User: The target is a DUF1893 domain-containing protein from Atopobiaceae, possibly just one domain of it. Where does the nanobody sit?

Target: MWSRSMVGTSTPATSDADMARARELLLAGGTTVAAVKGDVVLTSMEKGVRPLMKWVSRGISLEGFSVADKVVGKAPALLYCLLRARAVYAPVMSLPAKKMLEERGIAVSYDVGVNQVLNARRTGQCPVDASVADIDNPEAGLEAIGKCLERLAGTGGPAASHQ

Starting nanobody: QVQLQESGGGLVQAGGSLRLSCAVSGITVDDTNMYWYRQAPGKQRELVAIIFPLGSTGYADSAKGRFTISRDNTKNTVYLQMDNLKPEDTAVYYCNADYDSISYWGQGTQVTVSS

Folding the sequences together gives this model.
Amino acid sequence: MWSRSMVGTSTPATSDADMARARELLLAGGTTVAAVKGDVVLTSMEKGVRPLMKWVSRGISLEGFSVADKVVGKAPALLYCLLRARAVYAPVMSLPAKKMLEERGIAVSYDVGVNQVLNARRTGQCPVDASVADIDNPEAGLEAIGKCLERLAGTGGPAASHQ
Amino acid sequence: QVQLQESGGGLVQAGGSLRLSCAVSGITVDDTNMYWYRQAPGKQRELVAIIFPLGSTGYADSAKGRFTISRDNTKNTVYLQMDNLKPEDTAVYYCNADYDSISYWGQGTQVTVSS
Repeated sequence: MWSRSMVGTSTPATSDADMARARELLLAGGTTVAAVKGDVVLTSMEKGVRPLMKWVSRGISLEGFSVADKVVGKAPALLYCLLRARAVYAPVMSLPAKKMLEERGIAVSYDVGVNQVLNARRTGQCPVDASVADIDNPEAGLEAIGKCLERLAGTGGPAASHQ
Repeated sequence: QVQLQESGGGLVQAGGSLRLSCAVSGITVDDTNMYWYRQAPGKQRELVAIIFPLGSTGYADSAKGRFTISRDNTKNTVYLQMDNLKPEDTAVYYCNADYDSISYWGQGTQVTVSS
């Protein structure tokens, strides 16, 4: 007779050393994202999805990388799926982002979960996350994010971000 | 220049309460997200609470129902009310803000909860 209760949720399954290094780098000031795989380190101080968009455009792969990112909404999550990150930690993560990452087998950890990422100075949802709210395909998400960023740059207004 | 100064830490018995304060200069406390982090001995710094510019809040699971983040715009100060404290809440608590692509941190204030 067997009976297994499978009530558990996904827990982080990252290399402790790589993720610990990534989290340390994230909080050292000025860094918005840090990705670590052994001795290989990628960091950026740019806001929002911009560093991720650059990494995608440069053909960078995050396979095997542990990533710490200050705020992860659905748009960054779709990009981490394209980049093939092994694990993502964020101090702040949205529930749609968590779902997206877990569905693609990316290990997820976070400190504070939120229903959606809001920008720091506005009451609405981050417009980049809004642009992908109904998109679950990462390649379609990349296209939508790119168009959203072009519109934001064309208006001259403050860049929306996951701050 | 943005500066953050924490105060209000100390020694308290389990079940007790403390209120932490973060005095802010160089920005107003409703201009950006304001955060409380903590770092326990031997652990990495973790986010405990966030307050957004228009006043909504978020909490780590370990803090929900016991901790309340708030602010006073006239004093330009952010607070963390900590109730029903447990020994596992023992940590250095840090106030943090990200403003204009720079991350600002206070010096930290020690909270010690004895059993």

Expert: With each chain numbered sequentially, the nanobody's framework lies against the target's helix residues A20, R23 and L27, and against P91, D111 and V112. Its CDR loops reach target K70 and the stretch from L118 to T123. Every structure and outcome here is computed, and none is measured.

User: What does the mutation S56→D do in CDR2?

Expert: It is predicted to weaken binding greatly. Serine only grazes target L118, and with aspartate the nanobody has no reliable placement. A charge may be unwelcome near that leucine, though so light a contact explains little.

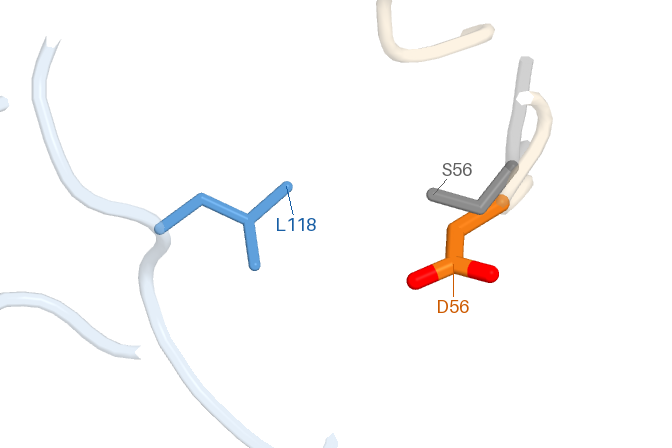
S56→D beside target L118, with the old side chain gray, the new one orange and target residues blue. Only one of the repeated predictions is pictured each time, with dashes for its possible hydrogen bonds; only those that persist from model to model count as bonds in the text.

User: What about D31→W in CDR1?

Expert: Predicted binding weakens sharply. Aspartate brushes target A120 and R121, while the tryptophan variant finds no dependable pose. The bulky ring may not fit, or the negative charge near the arginine may be missed.

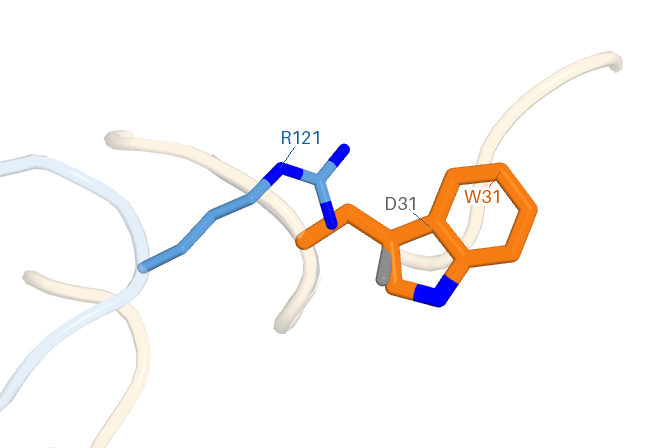
D31→W near target R121, with the variant overlaid on the earlier design's pose.

User: How does Y99→D in CDR3 fare?

Expert: It is predicted to strengthen binding greatly, and it becomes the best design so far. Tyrosine rests against target R121, whereas aspartate has no lasting partner. Elsewhere, binder F52 now meets target L118, and binder D100 forms a salt bridge with target K47. The benefit may therefore be indirect, with the loops settling differently once the ring is gone.

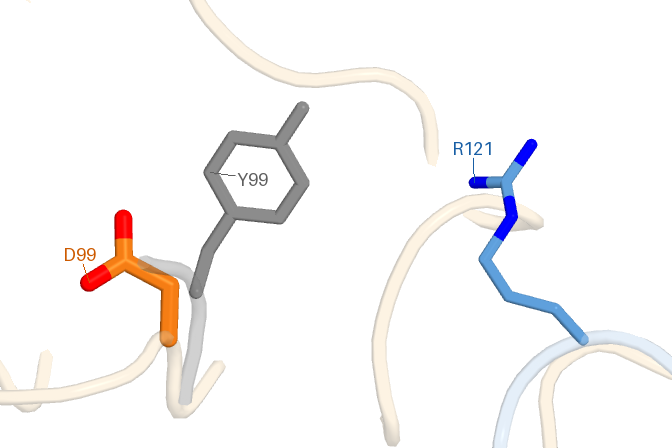
Y99→D with target R121.

User: With that carried forward, what does D98→K do next door?

Expert: The prediction is much weaker binding. Aspartate lies against target K70 in a salt bridge, and with lysine no convincing complex emerges. Reversing the charge probably turns attraction into repulsion.

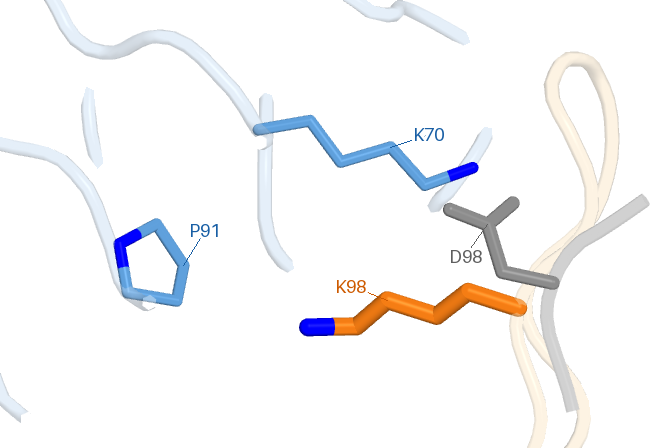
D98→K with target K70 and P91.

User: And D100→S, in the same loop?

Expert: This mutation is predicted to weaken binding. Aspartate sits against target K47 and pairs with its charge, while the short, neutral serine hardly reaches it. The lost salt bridge is the likely cost in this design.

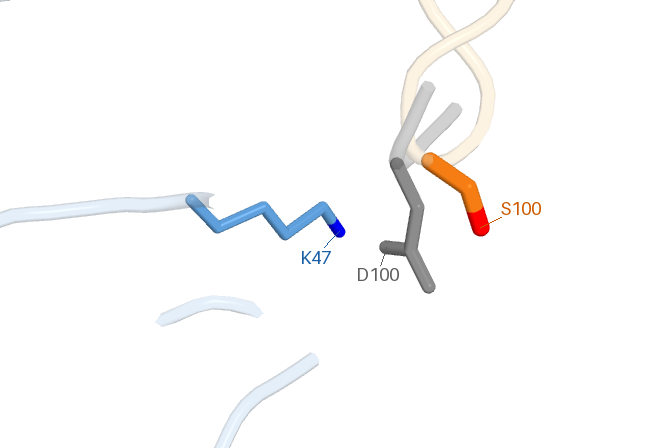
D100→S with target K47.

User: What happens with S56→D now that the design carries D99?

Expert: Again, modelled binding weakens greatly. Serine's faint touch on target L118 gives way to no stable contact, and binder D100 stops resting against target K47. Aspartate fares poorly here in both backgrounds, perhaps because it shifts the nanobody's seating.

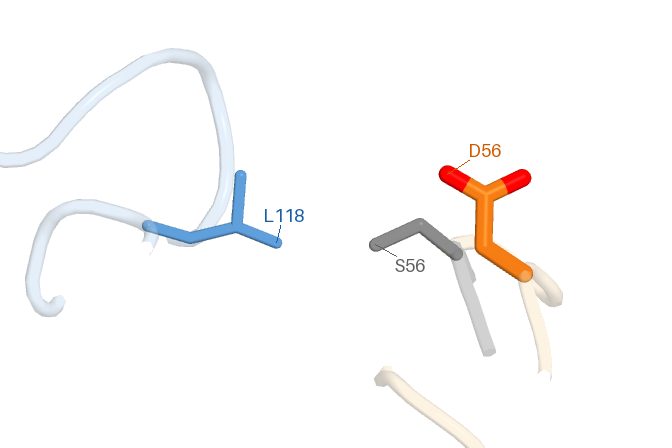
S56→D in the D99 design, with target L118.

User: What comes of L54→N in CDR2?

Expert: Binding is predicted to strengthen, making this the best design so far, with Y99→D/L54→N. Leucine skims target R122, and asparagine skims target L118 instead. Those slight contacts don't explain the gain, though a polar side chain may suit a largely exposed loop position better.

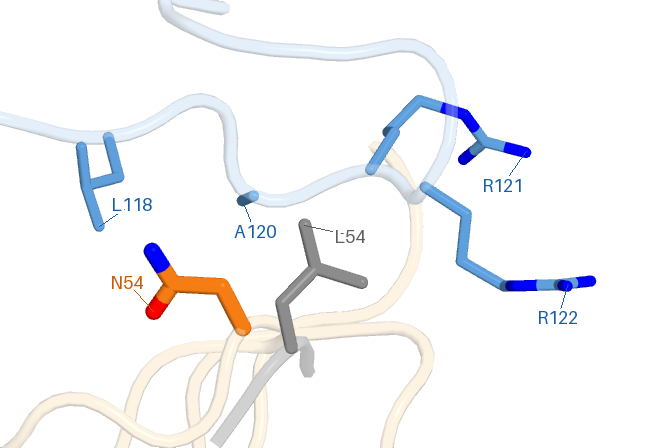
L54→N with target L118, A120, R121 and R122.

User: How about N33→I in CDR1?

Expert: Weaker binding is predicted. Asparagine has no consistent target contact at this stage, while isoleucine presses against target R122. An added contact need not help: the branched, oily side chain may be a poor neighbor for the charged arginine, or may disturb its own loop.

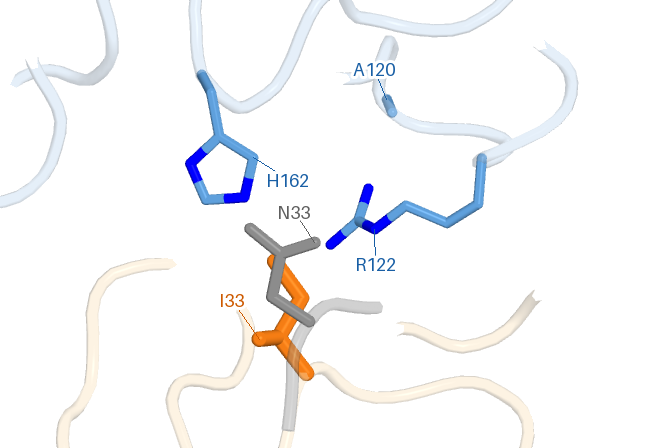
N33→I with target A120, R122 and H162.

User: What does F52→W do in CDR2?

Expert: It is predicted to strengthen binding and joins the best design so far. Phenylalanine lies against target V114 and L118; tryptophan keeps V114 and trades L118 for R122. Its broader ring plausibly suits both a hydrophobic valine and an arginine, whose positive charge interacts well with aromatic faces. The framework adjusts too, as binder R45 gains contact with target L27 and binder Y37 leaves target P91.

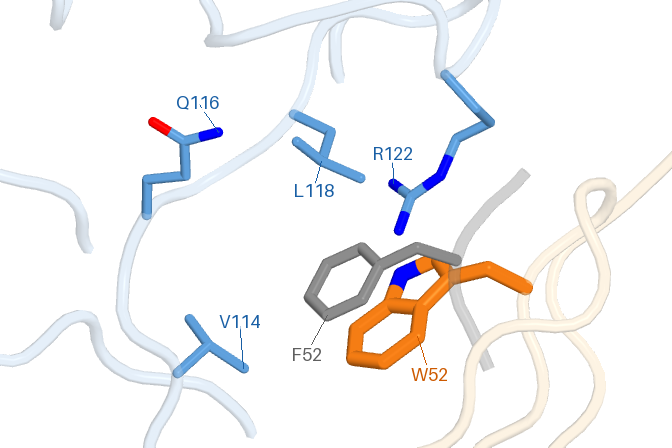
F52→W with target V114, Q116, L118 and R122.

User: And G58→L, further along CDR2?

Expert: That is predicted to weaken binding severely. Glycine just brushes target V112, while leucine nestles against V112 and V114. However, binder W52 loses V114, and binder P53 and N54 lose target R122. The new side chain seems to wedge the rest of the loop away.

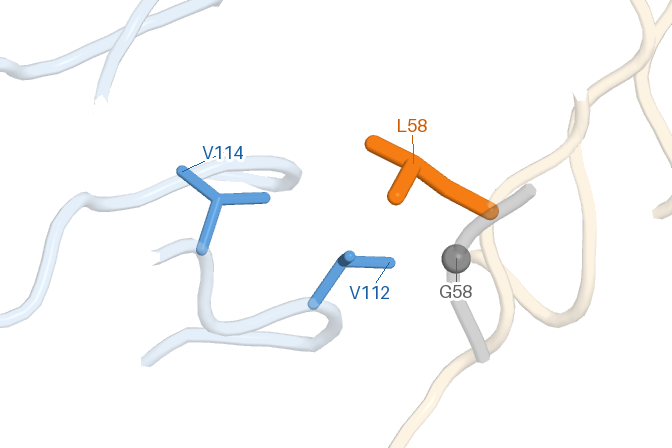
G58→L with target V112 and V114.

User: What about its neighbor, Y59→F?

Expert: Predicted binding stays about the same, so tyrosine remains. Either ring makes only glancing contact with target D111 and V112, which suggests the hydroxyl adds little.

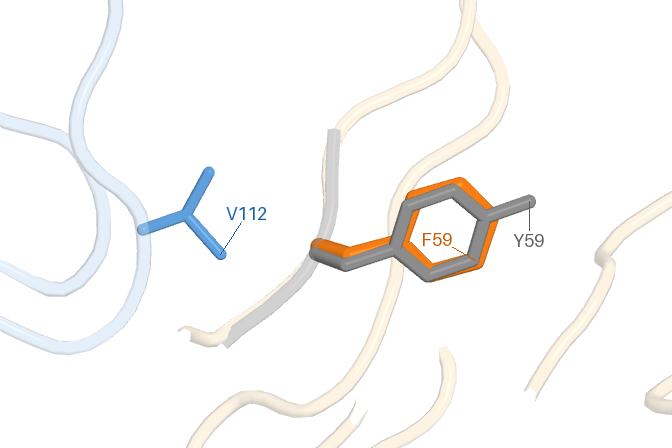
Y59→F with target V112.

User: How does D98→H in CDR3 turn out?

Expert: Histidine is predicted to weaken binding. It still rests against target K70, but aspartate's salt bridge is gone. Together with the larger setback from lysine, this suggests the position needs negative charge, and that contact alone is not enough.

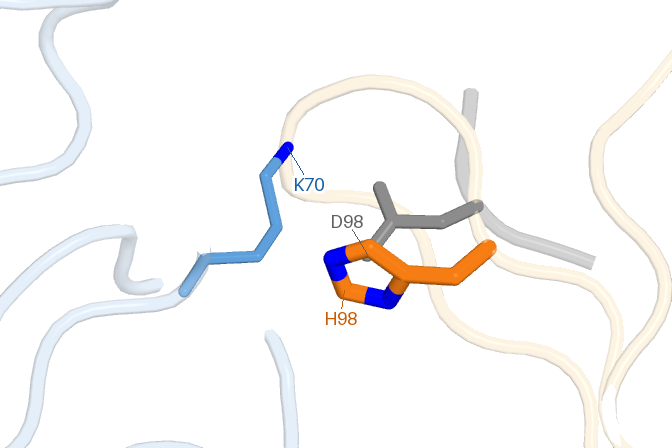
D98→H with target K70.

User: What does S103→N do near the end of CDR3?

Expert: It leaves predicted binding essentially unchanged and is not carried forward. Serine grazes target K70, and asparagine also grazes L27 and G29. These contacts are probably too light to matter.

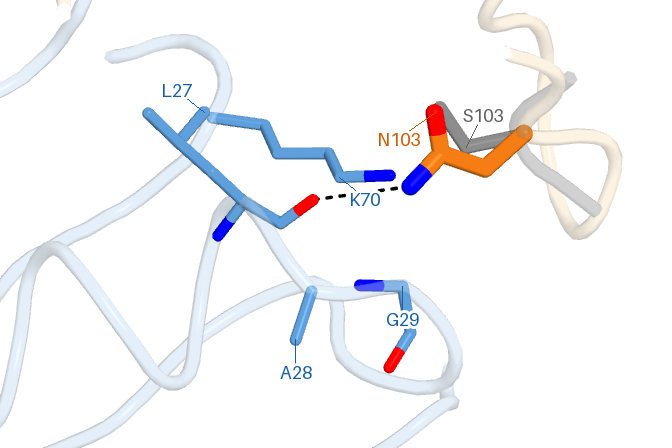
S103→N with target L27, A28, G29 and K70.

User: And P53→Y in CDR2?

Expert: No real change in binding is predicted, and proline stays. It sits snugly against target R122, whereas tyrosine only skims A120, R121 and R122. The wider reach may simply offset the looser fit.

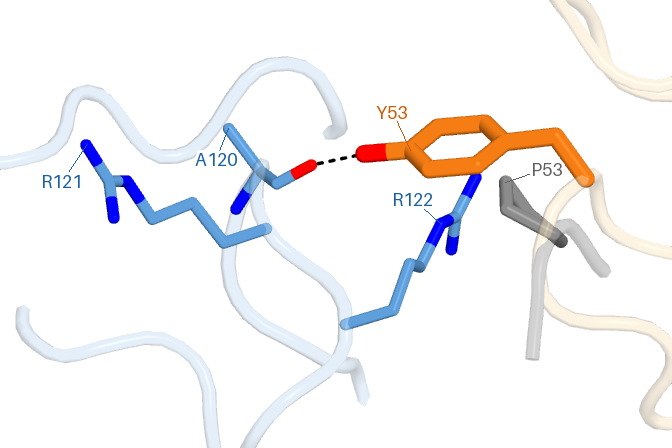
P53→Y with target A120, R121 and R122.

User: What happens with D100→E in CDR3?

Expert: Modelled binding holds about level, so aspartate is kept. By this round it makes only slight contact with target K47, and the longer glutamate restores a salt bridge. That brings no clear gain, perhaps because an exposed pairing of flexible side chains is worth little. Either acid keeps a negative charge near the lysine, which serine does not.

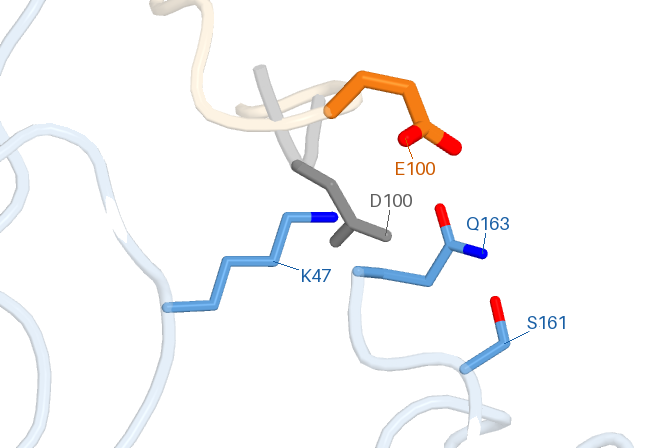
D100→E with target K47, S161 and Q163.

User: Which design comes out best overall?

Expert: The one carrying F52→W/L54→N/Y99→D. It is predicted to bind far more strongly than the starting nanobody, and its interface is modelled with confidence.

Final nanobody: QVQLQESGGGLVQAGGSLRLSCAVSGITVDDTNMYWYRQAPGKQRELVAIIWPNGSTGYADSAKGRFTISRDNTKNTVYLQMDNLKPEDTAVYYCNADDDSISYWGQGTQVTVSS

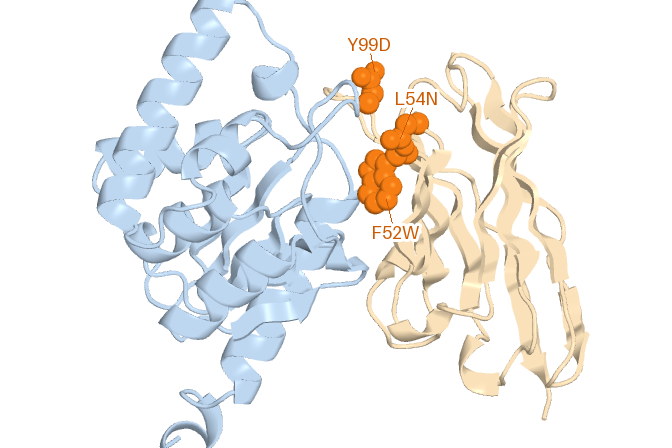
The whole final complex, with the target pale blue, the binder pale orange and the side chains that differ from the start as orange spheres.

User: What does this target want from a binder?

Expert: The predictions favor a broad framework contact flanked by CDR2 and CDR3. Binder Y37, R45 and W105 cover target L27, Q44 lies against A20 and R23, and L47 rests on P91, D111 and V112. Hydrogen bonds involving backbone atoms tie binder Q44, R45, L47 and W105 to target A20, R23, D111 and L27, respectively. No round mutates these positions, so their importance is inferred from contacts alone.

In CDR2, the predictions favor a large aromatic at 52 spanning target V114 and R122, with proline or tyrosine at 53, polar asparagine at 54 and tiny glycine at 58. In CDR3, they favor an acid at 98 facing target K70, aspartate over tyrosine at 99, and either acid at 100 near target K47. The conservative swaps at binder 59 and 103 make little difference.

They disfavor removing the negative charge at binder 98 or 100, and placing aspartate at 56, tryptophan at 31, isoleucine at 33 or leucine at 58. Above all, they argue against adding a contact that displaces those already holding the interface together.